User: What stands out at this site on the S24/S26 peptidase domain protein from Novosphingobium resinovorum? The binder is a nanobody, and both chains are numbered sequentially.

Target: MGPGTNIDDYVEEGTYKFDPDMLSRLTRAPHEKLFVARGDGDSMFPTLMNDDTVVIDTTQRVVNLRDRIWACSIHGAGAIKRLRPAADGKVEIISDNPAVKDDLVDATDIHIVGRVIWLGRRV

Starting nanobody: EVQLVESGGGLVQPGGSLRLSCAASGRTFIDLKYGWFRQAPGKGRELVASILALLNATYYPDSVEGRFTISRDNAKRMVYLQMNSLRAEDTAVYYCAAADIDQDIEDADYWGQGTQVTVSS

Here is the predicted structure of the unmutated complex.
Amino acid sequence: MGPGTNIDDYVEEGTYKFDPDMLSRLTRAPHEKLFVARGDGDSMFPTLMNDDTVVIDTTQRVVNLRDRIWACSIHGAGAIKRLRPAADGKVEIISDNPAVKDDLVDATDIHIVGRVIWLGRRV
Amino acid sequence: EVQLVESGGGLVQPGGSLRLSCAASGRTFIDLKYGWFRQAPGKGRELVASILALLNATYYPDSVEGRFTISRDNAKRMVYLQMNSLRAEDTAVYYCAAADIDQDIEDADYWGQGTQVTVSS
Repeated sequence: MGPGTNIDDYVEEGTYKFDPDMLSRLTRAPHEKLFVARGDGDSMFPTLMNDDTVVIDTTQRVVNLRDRIWACSIHGAGAIKRLRPAADGKVEIISDNPAVKDDLVDATDIHIVGRVIWLGRRV
Repeated sequence: EVQLVESGGGLVQPGGSLRLSCAASGRTFIDLKYGWFRQAPGKGRELVASILALLNATYYPDSVEGRFTISRDNAKRMVYLQMNSLRAEDTAVYYCAAADIDQDIEDADYWGQGTQVTVSS
């Protein structure tokens, strides 16, 4: 649970309510364009673990910053990966788990859903 | 082309529950975002839930405060809205909408015909 000035009993089984002021410090996007998902799989271990809460800012869909974490579709499958722009219109797909190989794809083979702006973990 | 058909509306007492369904046909279901909107008489249309089907990622405005849950079944091409603890102010026509992943759900091109939900004692 991250810090918040107005967090009371908003954390329910299977749902999170975020402090609006915290979200405003993370992004200028309207809240209806911020989506909540749960981490699934281990390719981003230890950065992202199974059942972590992920907030996705869908107003940011251009991979123009190195080494940010993005929600995307790769070959029709949803994924959360660190992406790095590369030469010749390509994008590196970086798995933070060293046991998972990185990949290099044409930018046209990946559909960007949004930028991951927050990760949270129940402990 | 996407076609959306809502069902499950009706009359319910305050505190009751309803589950709305939205059947999607046409284009690939997984690549779209879906939303439930409602419009009460004399009011503007408002978003009450949305989902990115690809990632099962959701958004809810504060007004539904944990009472509504959007979900989807990718194999059946269905989007659902579970409405619990219903109040008189939830009375409205409820619409299912769909948009491409790179559009805002508020600007959706695909809309259902709507289903009436009436909460009255």

Model: A phenylalanine on a target strand, Phe35, which meets the nanobody's Ser50, Leu52 and Tyr59. All structures and outcomes here are a model's predictions, plausible but untested.

User: Does Ala57Met/Asp104Glu do anything to binding?

Model: Yes, it is predicted to weaken it greatly. In the parent sequence, the best design so far, Ala57 rests on target Ala37 and Asp104 forms a salt bridge with target Lys33. The mutant has no reliable pose, and either longer side chain could be the misfit. Neither edit is kept.

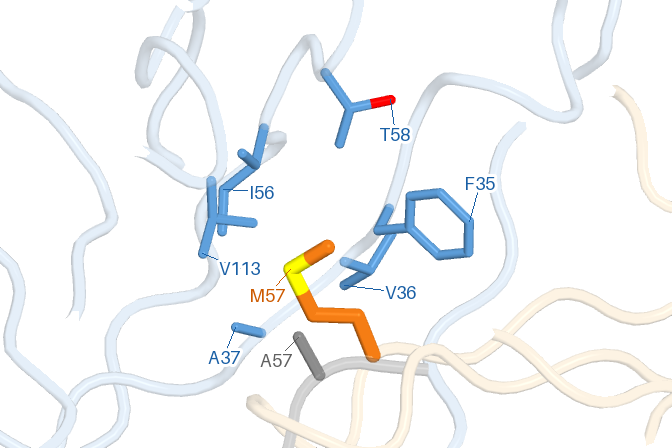
Ala57Met near target Phe35 and Ala37, with the old side chain gray, the new one orange and target residues blue. These views use one predicted model apiece and draw its polar contacts as dashes; only those that persist from model to model count as bonds in the text.

User: Is the interaction likely to be reinforced by Leu52Ile/Leu54Ile?

Model: Yes, likely reinforced. In CDR2, Ile52 keeps target Phe35 and adds target Val113. Ile54 trades target Ser73 for Gly76 and Ala77 while keeping Gly78, and Leu55 gains target Ala71. Branching nearer the backbone may suit these small, largely nonpolar neighbors. This becomes the parent sequence.

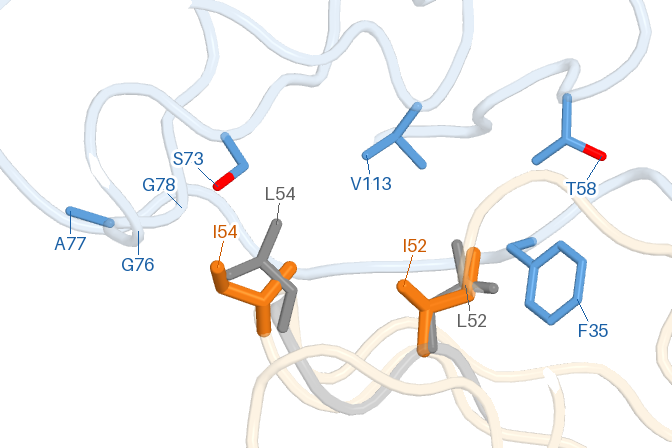
Leu52Ile/Leu54Ile with target Phe35, Gly76, Ala77, Gly78 and Val113.

User: Hypothetically, would Ile52Leu/Thr58Ser loosen or tighten the nanobody's hold on the target?

Model: Neither, by prediction. Leu52 loses target Val113, and Ala57 loses target Phe35. Ser58 keeps the hydrogen bond to target Val36, which joins backbone to backbone. The parent sequence stays as it is.

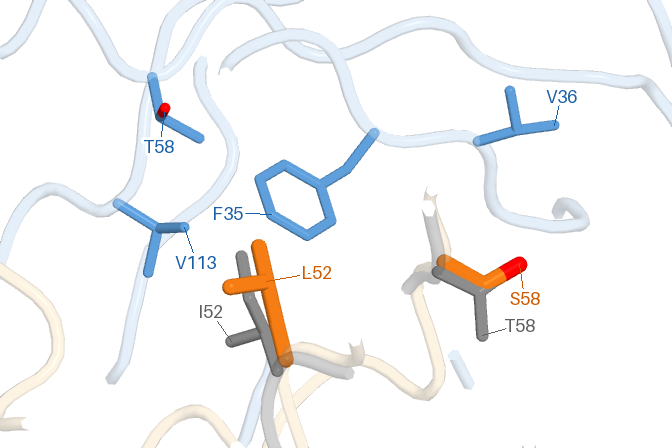
Ile52Leu/Thr58Ser with target Phe35, Val36 and Val113.

User: Does Ile54Gln/Thr58Val give a better or a worse binder?

Model: A worse one, in the model. Val58 retains the backbone bond, while Gln54 replaces packing on target Gly76, Ala77 and Gly78 with a hydrogen bond to target Ser73. That may be a poor exchange, and the parent sequence stays.

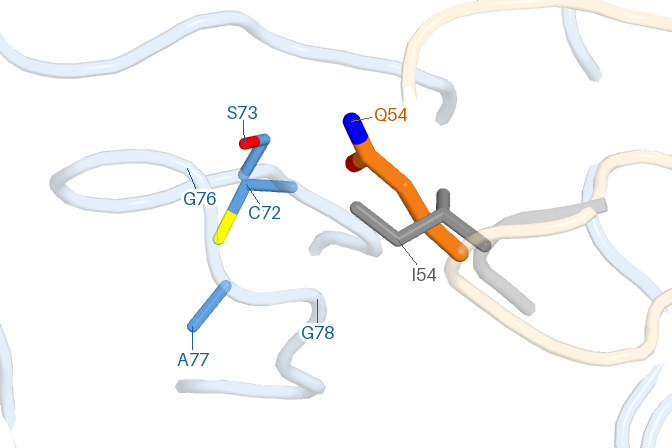
Ile54Gln with target Ser73, Gly76, Ala77 and Gly78.

User: Does Ile54Tyr/Asp102Gln affect binding at all?

Model: Yes, predicted binding falls sharply. Tyr54 leaves target Gly76 and Ala77 for Cys72, Ser73 and Val113. Gln102 keeps its backbone bond to target Arg61 and adds a hydrogen bond to target His111, while Asp104 gains a salt bridge to that arginine. These gains don't explain the drop; the ring's bulk or the lost charge might. Both edits are dropped.

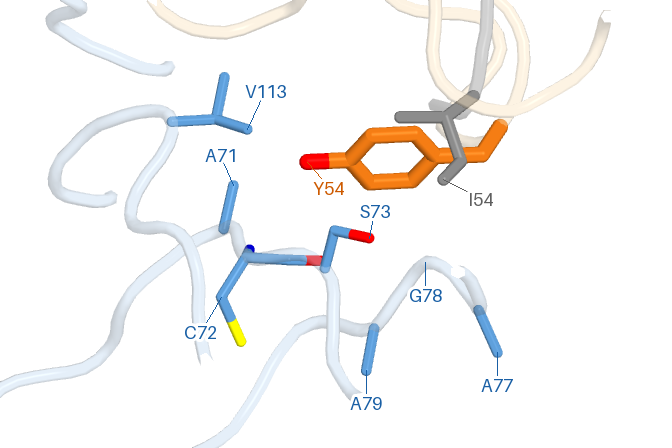
Ile54Tyr with target Cys72, Ser73, Gly78 and Val113.

User: Is Thr58Ser/Gln103Gly likely to strengthen the interaction?

Model: Yes, it likely does. Ser58 preserves the bond to target Val36, and position 103 has no lasting target contact either way. Asp102 gains a hydrogen bond to target His111, perhaps because glycine lets CDR3 bend differently. Both edits join the parent sequence.

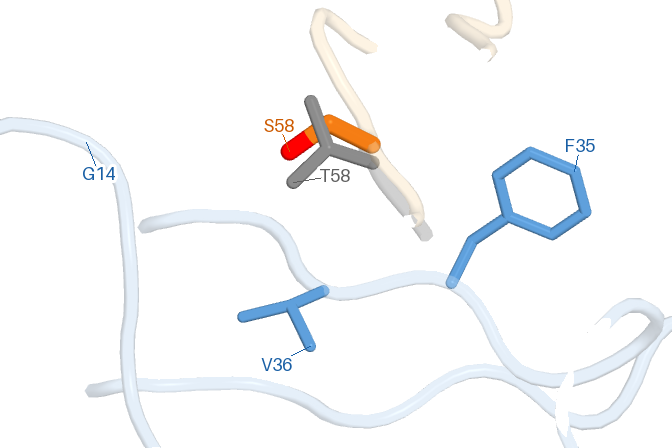
Thr58Ser with target Phe35 and Val36.

User: Would Ile54Tyr/Asp102Tyr help or hurt?

Model: It is predicted to hurt badly, with no dependable pose. It replaces Ile54, which packs on target Gly76 to Gly78, and Asp102, which bonds to target Arg61 and His111. Both Tyr54 mutants also remove that aspartate, so the cause stays ambiguous. Neither edit is kept.

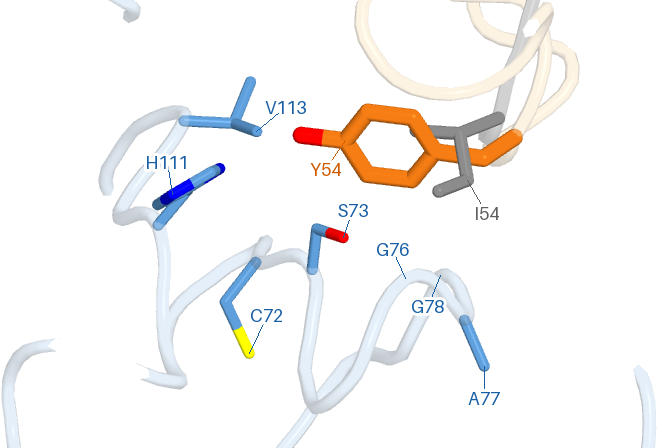
Ile54Tyr with target Gly76, Ala77 and Gly78.

User: Is Ile30Thr/Ala99Ile a better or a worse binder?

Model: A better one, as modelled. Ile30 only grazes target Gly76, and neither new residue holds a target contact. The nanobody's Lys33 no longer sits near the similarly positive target Arg61, so the gain may be indirect. This is the new parent sequence.

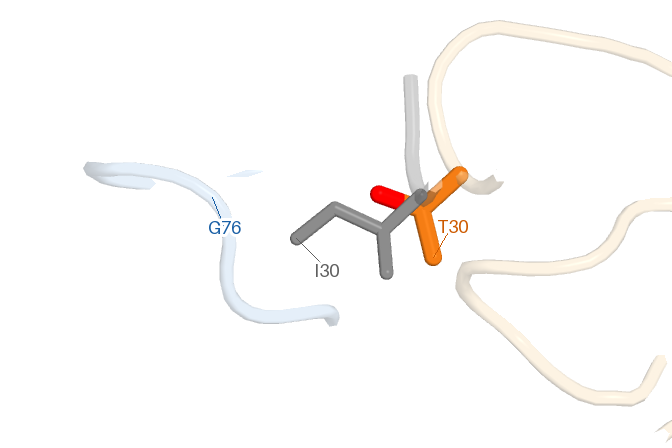
Ile30Thr with target Gly76.

User: Does Ser50Pro/Ile101Leu change binding?

Model: Yes, it is expected to weaken it severely. Pro50 packs on target Phe35, which Ser50 now only brushes, but Leu101 loosens the contact Ile101 makes with target His111. The pose moves, and the nanobody's Lys33 approaches target Arg61 again. Proline may also distort the backbone. The parent sequence stays.

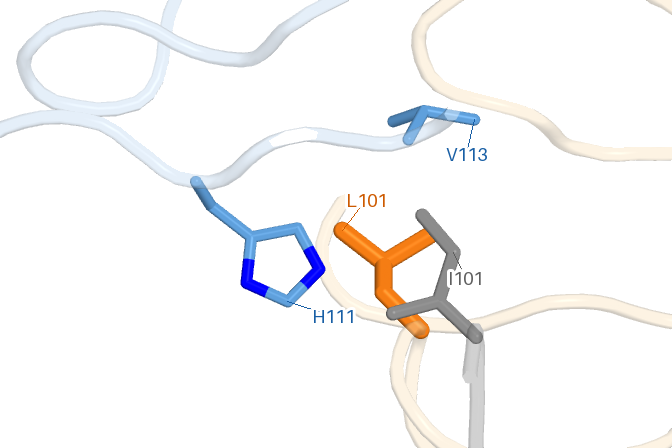
Ile101Leu with target His111 and Val113.

User: Is Tyr34Met/Ile52Leu likely to reinforce the interaction?

Model: No, it likely undermines it badly. Leu52 swaps target Val113 for target Thr58, the nanobody shifts, and Leu55 loses target Ala71 and Gly78. Position 34 makes no steady target contact, but Leu52 is tolerated in an earlier mutant, so Tyr34 may support the loops from within. Both edits are discarded.

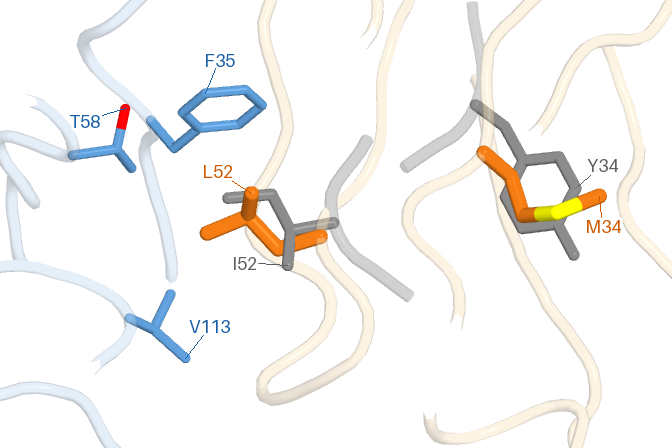
Tyr34Met/Ile52Leu with target Phe35, Thr58 and Val113.

User: With Leu55Gly/Ser58Gln, would the nanobody grip the target more weakly or more firmly?

Model: Far more weakly, by prediction, and the model finds no convincing pose. Glycine removes the side chain covering target Ala71, Gly78 and Val113, and glutamine may crowd the backbone pairing with target Val36. The parent sequence is unchanged.

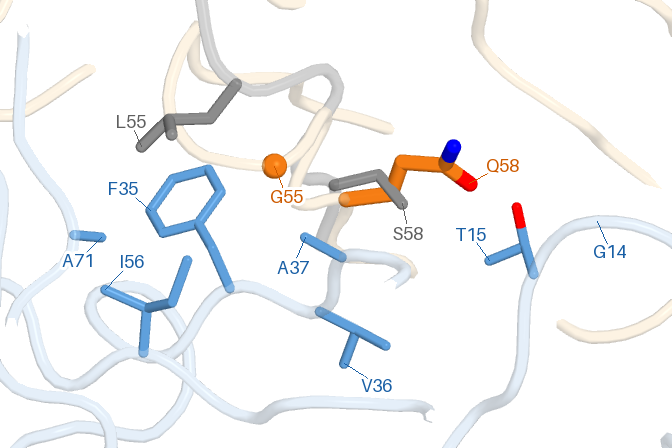
Leu55Gly/Ser58Gln, laid onto the parent sequence's pose, with target Val36 and Ala71.

User: Does Lys33Glu/Tyr59Lys make a better or a worse binder?

Model: A worse one, in the prediction. Glu33 still touches target Phe35. Lys59 keeps target Glu32 and Phe35 and bonds to the Glu32 backbone, but loses target His31, while Ile52 loses target Val113. A flexible chain may cover this patch less well than a ring. Neither edit is kept.

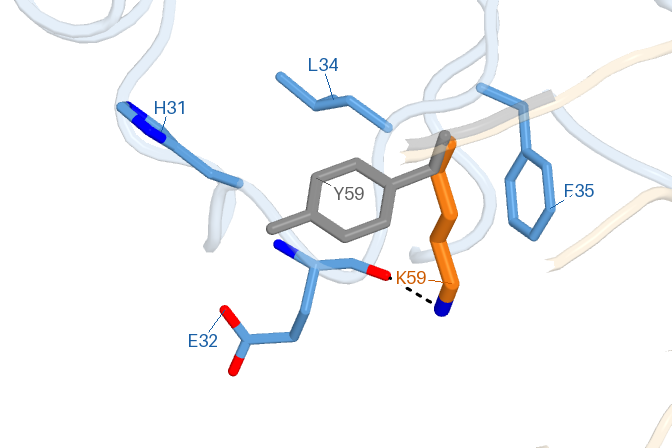
Tyr59Lys with target His31, Glu32 and Phe35.

User: Does Lys33Ile/Asn56Val do anything to binding?

Model: Yes, modelled binding weakens. Ile33 loses the lysine's contact with target Phe35, and Val56, like the asparagine, only skims the target. The pose changes, bringing Glu106 near target Glu32, where the negative charges may repel. The parent sequence stands.

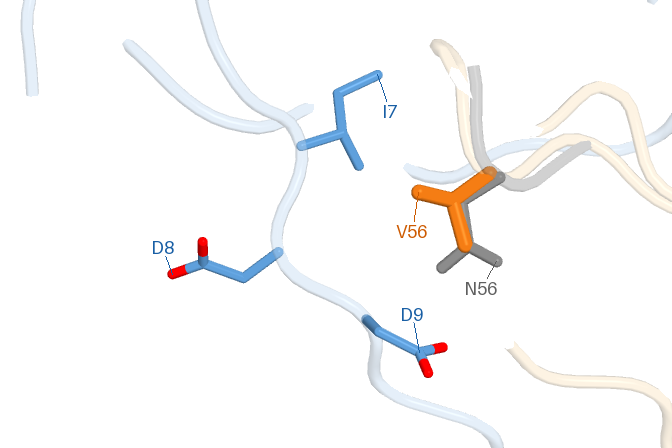
Asn56Val with target Ile7, Asp8 and Asp9.

User: Is the interaction likely to be strengthened by Ser58Thr/Ile99Pro?

Model: No, likely much weakened. Thr58 keeps its bond to target Val36 and adds one to the target Gly4 backbone, but the pose shifts and Asp102 loses its bond to target His111. Earlier parent sequences tolerate Thr58, which suggests that proline, though off the interface, misshapes CDR3. Both edits are dropped.

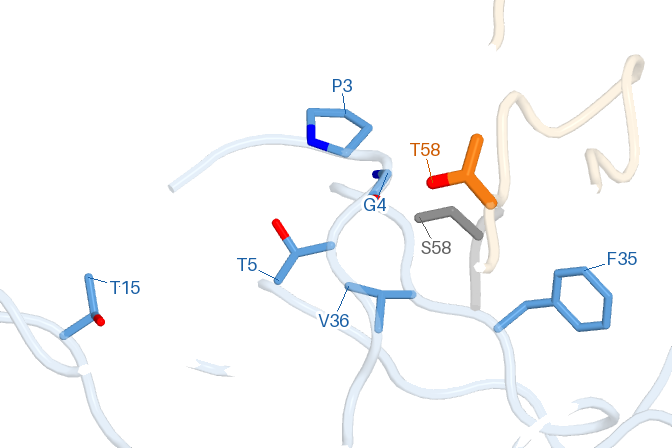
Ser58Thr with target Gly4 and Val36.

User: Would Ser50Ala/Ser58Asp worsen or improve binding?

Model: It is predicted to worsen it greatly, leaving no trustworthy pose. Ala50 loses a hydroxyl near target Phe35, and Asp58 puts a charge beside the backbone pairing with target Val36. Either could be responsible, and neither is kept.

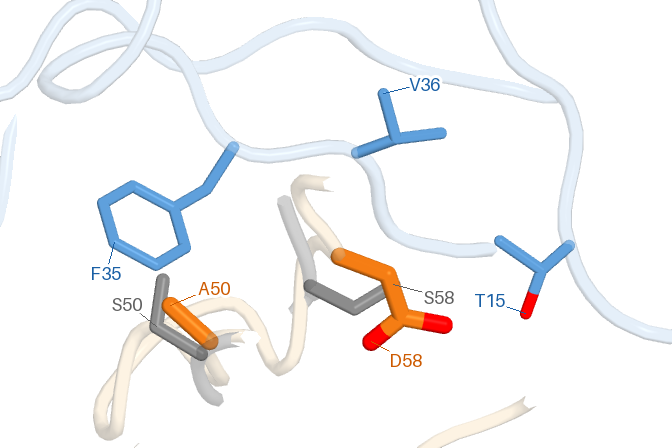
Ser50Ala/Ser58Asp, laid onto the parent sequence's pose, with target Phe35 and Val36.

User: Which design is best overall?

Model: The one carrying Ile30Thr/Leu52Ile/Leu54Ile/Thr58Ser/Ala99Ile/Gln103Gly, predicted to bind far better than the start, with a confidently modelled interface.

Final nanobody: EVQLVESGGGLVQPGGSLRLSCAASGRTFTDLKYGWFRQAPGKGRELVASIIAILNASYYPDSVEGRFTISRDNAKRMVYLQMNSLRAEDTAVYYCAAIDIDGDIEDADYWGQGTQVTVSS

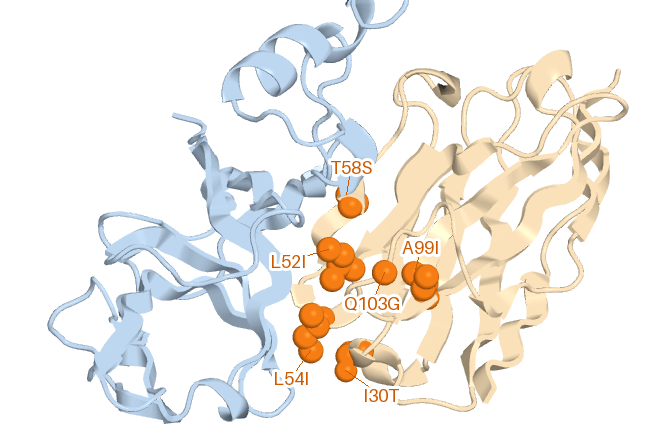
The final complex, with the target pale blue, the nanobody pale orange and side chains that differ from the start as orange spheres.

User: What does this target want from a binder?

Model: The predictions favor nonpolar cover for target Phe35, Ala37, Ala71, Ala77, Gly78 and Val113, supplied by the nanobody's Ile52, Ile54, Leu55 and small Ala57. Tyr59 and the long chain of Lys33 also flank the phenylalanine, and a small, neutral residue at 58 pairs backbones with target Val36. In CDR3, they favor Ile101 against target His111, with acidic Asp102 and Asp104 facing target Arg61 and Lys33.

They argue against tyrosine or glutamine at 54, glycine at 55, proline at 50 or 99, replacing Tyr34, and bringing like charges together. Because the edits come in pairs, each single preference remains an inference.